# Editing a minibinder against a RiboL-PSP-HEPN protein

The target was a RiboL-PSP-HEPN domain-containing protein from Cellvibrionaceae, possibly a single domain of it, and the binder had 69 residues.

Target sequence: MLSKIDDIDLQIVTLQKHCEELENFPSDETVVAIKNLYLCAIQEAERIKESPQDIYTIAISVRNLFEIYMISLYLKKSDEIINQWYGQLLKDVLDIQEGLISLFSKHGIHNSNLELAREQTINSGLRNGVEQSKPFNIKGIAKQLGWEEDYDAIYKLCSKIVHPSSVKVNLPNAFEKNDEYIGSLVHVAIHYMHLIVDGTKHKSV

Starting design: MTKKQERDRKKALWYAALVMVGILLEINGASEEDLDEFIDEMKKALEEPEVDDEKFKEIIERHVKKILG

Predicted starting complex, target first:
Amino acid sequence: MLSKIDDIDLQIVTLQKHCEELENFPSDETVVAIKNLYLCAIQEAERIKESPQDIYTIAISVRNLFEIYMISLYLKKSDEIINQWYGQLLKDVLDIQEGLISLFSKHGIHNSNLELAREQTINSGLRNGVEQSKPFNIKGIAKQLGWEEDYDAIYKLCSKIVHPSSVKVNLPNAFEKNDEYIGSLVHVAIHYMHLIVDGTKHKSV
Amino acid sequence: MTKKQERDRKKALWYAALVMVGILLEINGASEEDLDEFIDEMKKALEEPEVDDEKFKEIIERHVKKILG
């Protein structure tokens, strides 16, 4: 575990350095999106270090690192995909605002500043030509990018560990070799971190 | 992807297989000694510089047969 933590630390430092380099391109929407994904990868790597004996936490980080890597490859394919990514941001902000407006309305409270903020969010989407979009389908992206086998093995396994799946709830003794399984999953996490780090070598981004 | 990256990708899949098979052997009543033997064989194979897919298949098939018949 200590040598794996040292490797994780090296990847974190490398990603931090790459993020600093990407700050030189604040007008490039793709570069900004990729930088933010690398910051999320750092957070996942830090999570592994904070809870190195919790298979639940390790499995979350492995799954999230796979998703970060898939999205990072996908966003580089076209401007349309970048617009869909920011369309998800638009939808998320509007969902939160509308939820608050609805909650206040149920209690007889009407807040003109909140309504104005919602209107400003809608207008921002229109000005930028961005339409609300649903979250990406990771399985579909993995298939498109040639990573379906990895999705079927690694992503699904981690999802069964993370969720209160029937196998986890009804067969708690099936995780008896927890420390060995953690070690194996940390190897998988480091693999995705290496891929993310190697993918940050800027050629055009 | 480089040859190293493709090898590491294969290793990641076999690390996941270690976990999946380990859980299934436990579900099917494998003893701690049988589980330790399986895990140790997989780990030794994963520590080799190259990936031998047939080695991993042989390890898994033999241990599954031992426990399930």

Structures and outcomes alike were computed rather than measured, with each edit judged from a model of the interface.

The binder's first helix lay across a largely helical site, setting A12, A16, V19, M20 and I23 against target residues including I154, L157, F175, Y181 and V188. At one end, binder R9 formed a salt bridge with target D150. At the other, the second helix paired E32 and D36 with target K177, and K43 with target E180. All edits were to the binder.

## Trial 1: A12H + G22M

In the first helix, A12 rested against target V188 and H191, and the backbone of G22 hydrogen-bonded to target Y181. The predicted effect was strongly negative, leaving no reliable binding pose. Either enlargement may have crowded a close fit.

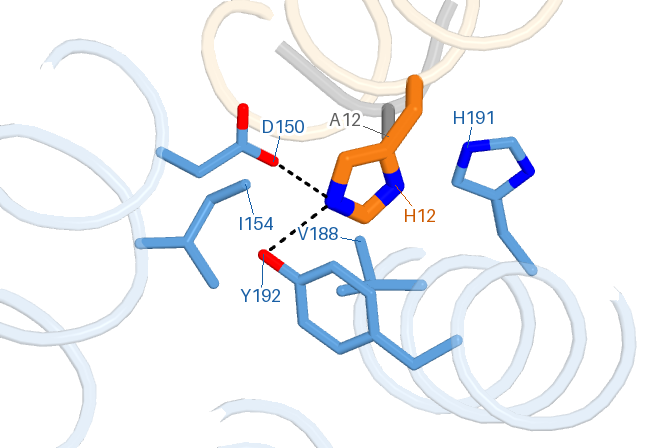
A12H near target V188, H191 and Y192, with the old side chain gray, the new one orange and target residues blue. Dashes in these pictures mark polar contacts in a single prediction; the description keeps to bonds found in a majority of the models.

## Trial 2: V19I

V19, in the first helix, touched target L157 and Y181. The edit was predicted to improve binding and became the running best. Isoleucine kept both contacts and reached target S184 and L185, its extra carbon probably filling spare room in a hydrophobic pocket.

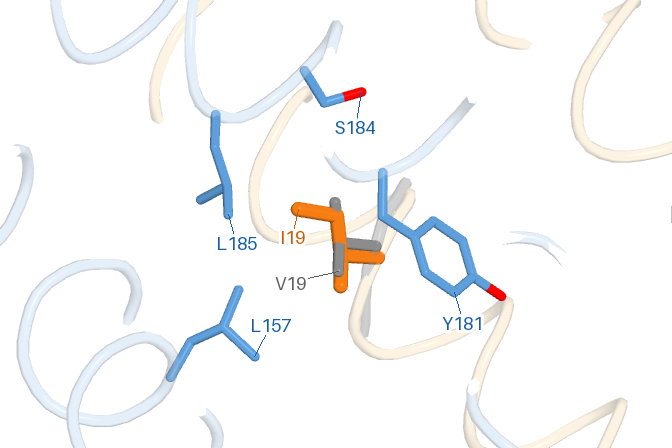
V19I among target L157, Y181, S184 and L185.

## Trial 3: I19K + I39F

I19 occupied that pocket, while I39 in the second helix lay against target K177 and E180. The pair was predicted to impair binding severely, and no dependable pose emerged. Burying lysine's charge was a plausible cause, though phenylalanine's bulk could also have contributed.

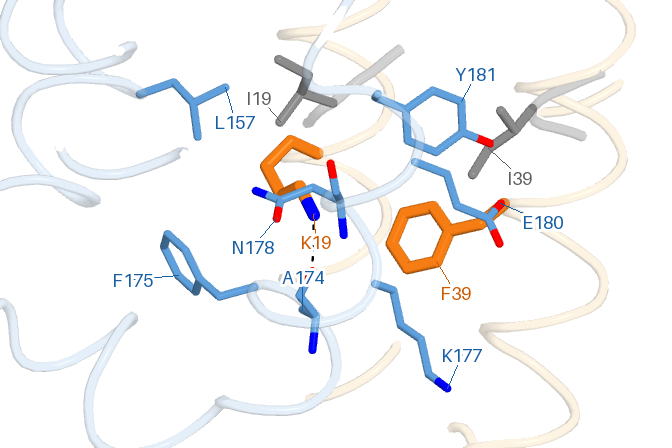
I19K + I39F with target L157, K177, E180 and Y181.

## Trial 4: L18F + E32D

L18 touched target Y181, and E32 formed a salt bridge with target K177. The predicted effect was neutral, so the running best stood. F18 still met Y181, but the shorter D32 lost the bridge, suggesting that this ion pair was dispensable or its loss was offset.

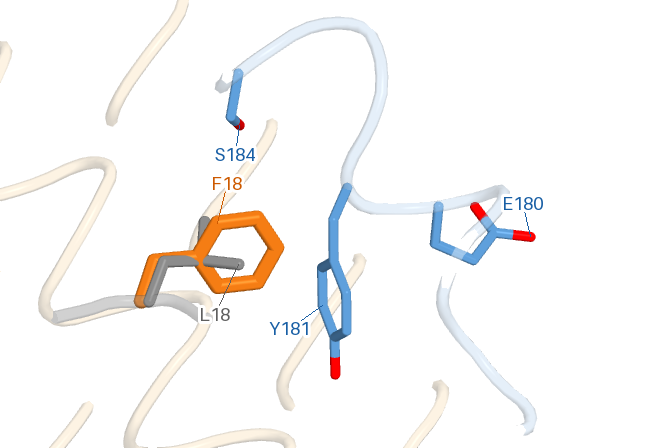
L18F beside target E180, Y181 and S184.

## Trial 5: E26Q

E26 hydrogen-bonded to target Y181 and the backbone of F175, E176 and K177, but sat near the like charge of E176. Predicted binding hardly changed, and the edit was not kept. Glutamine bonded instead to target E176 and the N173 backbone. Relief from repulsion may have balanced the lost bonds.

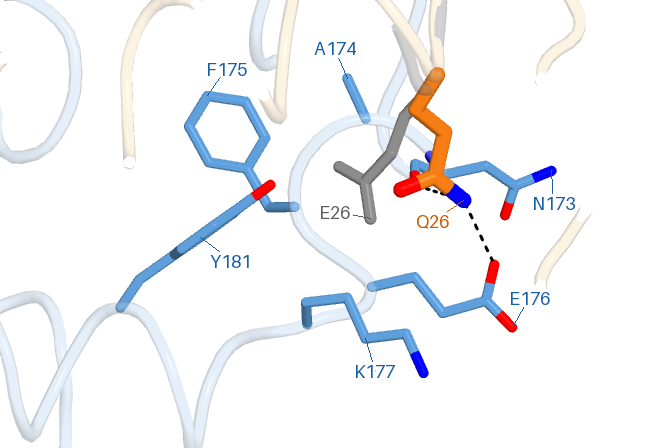
E26Q near target N173, E176, K177 and Y181.

## Trial 6: R9Y + I19M

Besides pairing with target D150, R9 touched W147 and bonded to the G146 backbone. I19 sat between target L157 and L185. The predicted effect was sharply negative, with no convincing placement of the binder. Losing arginine's charge may have removed an anchor, but methionine's share could not be separated.

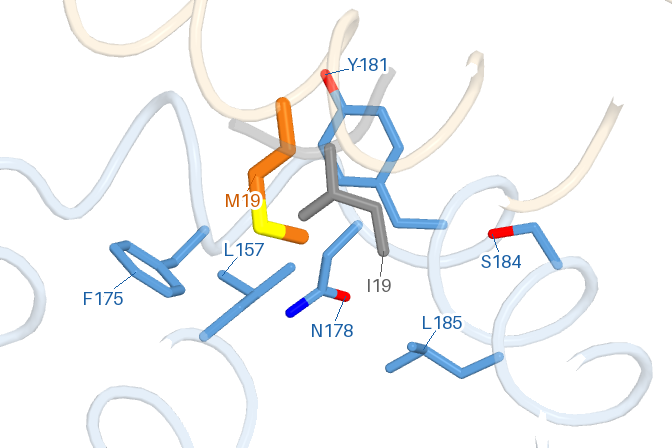
I19M among target L157, F175, Y181 and L185.

## Trial 7: L13N

L13 lay against the acidic target residues E149 and D150. The edit had no clear predicted effect and was set aside. Asparagine hydrogen-bonded to D150 and touched target A153, so this position apparently did not need a hydrophobic side chain.

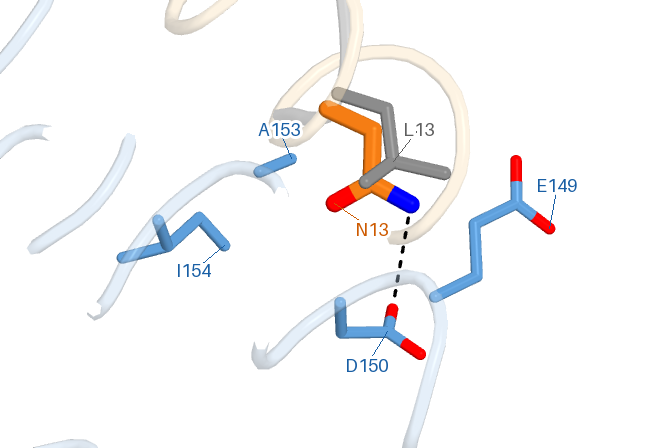
L13N beside target E149, D150 and A153.

## Trial 8: A16P

A16, midway along the first helix, contacted target I154. Proline was predicted to impair binding greatly. It touched target A153 and V188, while binder Y15, I23 and E26 each lost a hydrogen bond. Lacking a backbone amide hydrogen, proline probably distorted the helix.

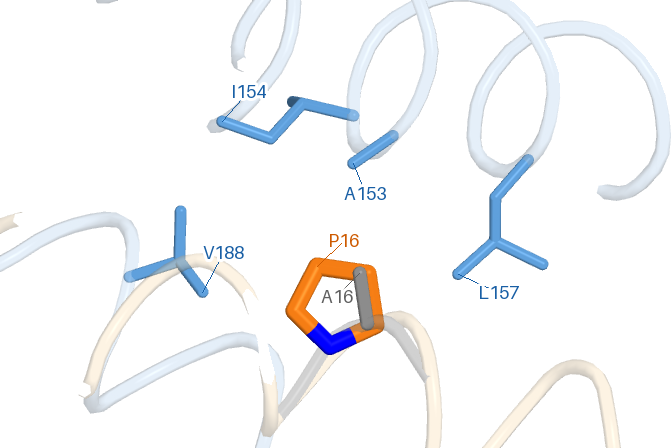
A16P near target A153, I154 and V188.

## Trial 9: E26Q + L35M

E26 bonded to the target backbone from F175 to K177, and L35 in the second helix leaned on K177. Here the predicted effect was positive, and both edits entered the running best. Q26 bonded to target E176, while M35 still met K177. Since E26Q alone had been neutral, methionine or the combination probably brought the gain, though the contacts did not show how.

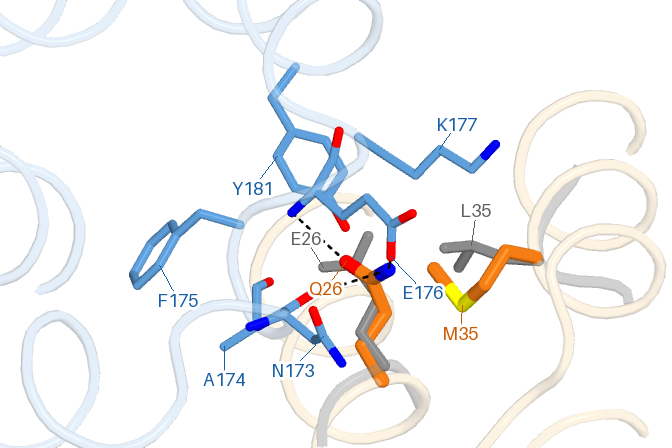
E26Q + L35M with target N173, E176 and K177.

## Trial 10: E6L

E6, early in the first helix, had no lasting contact with the target. The predicted effect was negligible, and the edit was dropped. Leucine made no lasting contact either, presumably because the position lay outside the interface.

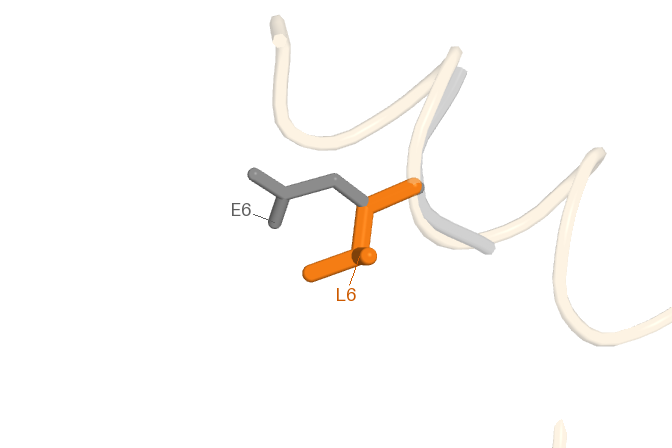
E6L, with no target residue close enough to draw.

## Trial 11: L13R + A16L

L13 bordered target E149 and D150, and A16 touched target I154. Together the edits were predicted to improve binding, and both were carried forward. R13 formed a salt bridge with D150, while L16 spanned I154 and target V188. Binder K4 gained a bridge to target D198, and D8 bonded to H191 and H194, although A12 left V188 and H191. Charge pairing and fuller packing may both have helped.

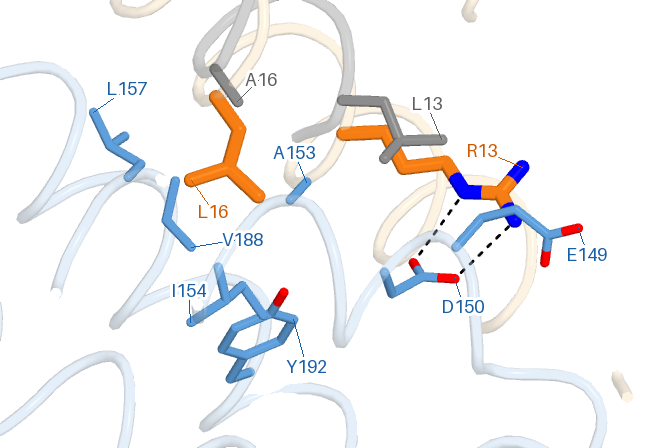
L13R + A16L near target D150, I154 and V188.

## Trial 12: I19F + Q26K

I19 filled its pocket, while Q26 bonded to target Y181 and the N173 backbone. Predicted binding stayed about level, leaving the running best in place. F19 reached further, to target I55, I161 and F175, and K26 paired with target E176. However, binder G22 lost its bond to Y181 and I23 its packing there, perhaps cancelling the gains.

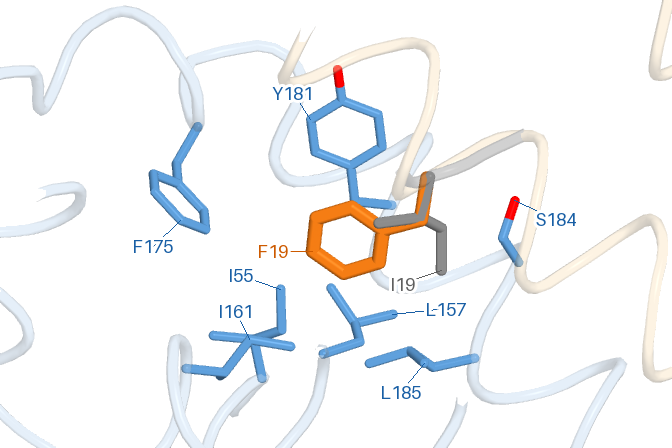
I19F among target I55, L157, I161, F175 and Y181.

## Trial 13: A12D + L18Q

A12 now touched target Y192, and L18 lay on target Y181. A large negative effect was predicted. D12 bonded to target H191 and Q18 to target S184, but the bonds from binder K4 and D8 disappeared. The new polar contacts seemed a poor trade for those bonds and the nonpolar packing.

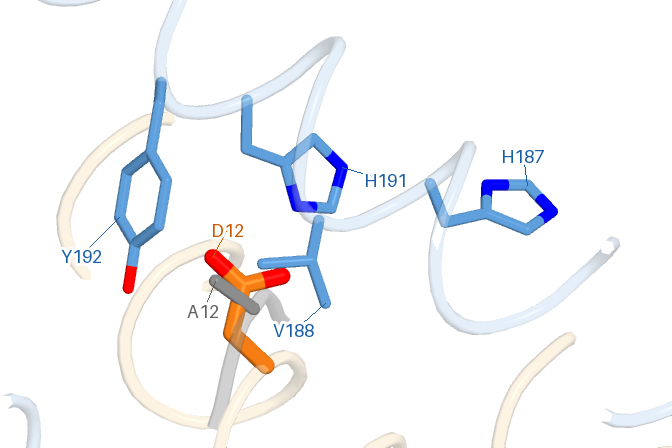
A12D near target V188, H191 and Y192.

## Trial 14: L18A + I27L

L18 contacted target Y181, and I27 met target V167, L171 and A174. These edits were predicted to impair binding. A18 no longer reached the target, L27 kept only L171, and binder M35 and D36 lost hold of target K177. Thinner hydrophobic packing at either position was a likely cause.

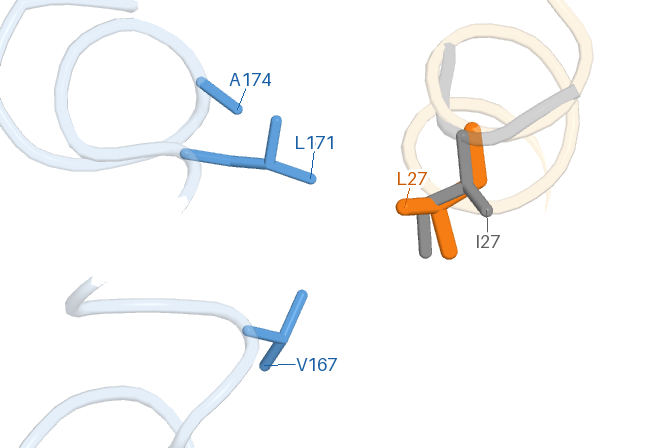
I27L beside target V167, L171 and A174.

## Trial 15: M1V + A12W

M1, in the terminal loop, touched target W147, and A12 touched target Y192. The predicted effect was heavily negative. V1 lost its contact, and W12 bonded to target H191 as the bonds from binder K4 and D8 again vanished. Tryptophan may have displaced that end of the helix, though the M1V edit could also have mattered.

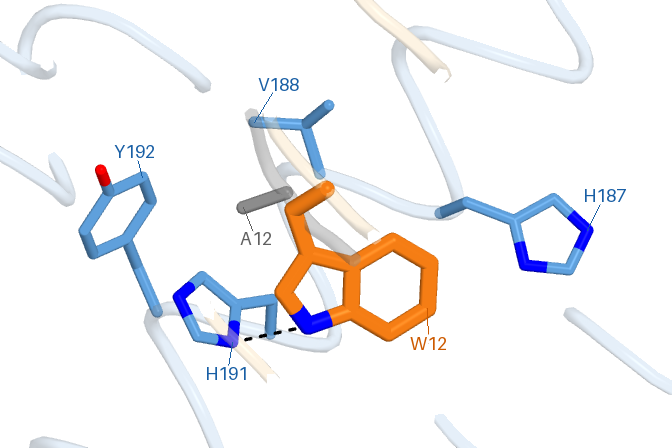
A12W near target H187, V188, H191 and Y192.

## The resulting design

The best design, from trial 11, carried L13R + A16L + V19I + E26Q + L35M. It was predicted to bind far better than the start, with a confidently modelled interface.

Final design: MTKKQERDRKKARWYLALIMVGILLQINGASEEDMDEFIDEMKKALEEPEVDDEKFKEIIERHVKKILG

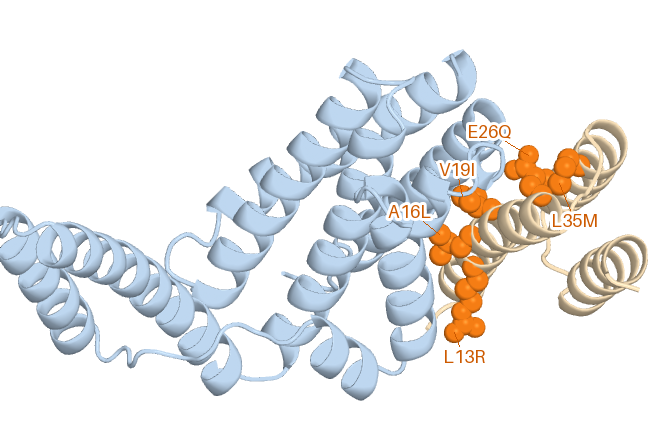
The final complex, with the target pale blue, the binder pale orange and the changed side chains as orange spheres.

## What this target wants

The predictions favored an unbroken first helix with a hydrophobic center: leucine at binder position 16 against target I154 and V188, and isoleucine at 19 against L157, Y181 and L185. Binder L18, M20, I23 and I27 extended that surface. Around it, the favored design placed arginines at 9 and 13 by target D150, K4 by D198, D8 by the target histidines, and Q26 and M35 near the stretch from N173 to K177.

The predictions argued against proline at 16. More tentatively, because these edits came in pairs, they disfavored lysine at 19, losing arginine at 9, trimming the packing at 18 and 27, and replacing the small alanine at 12 with a bulky or charged residue.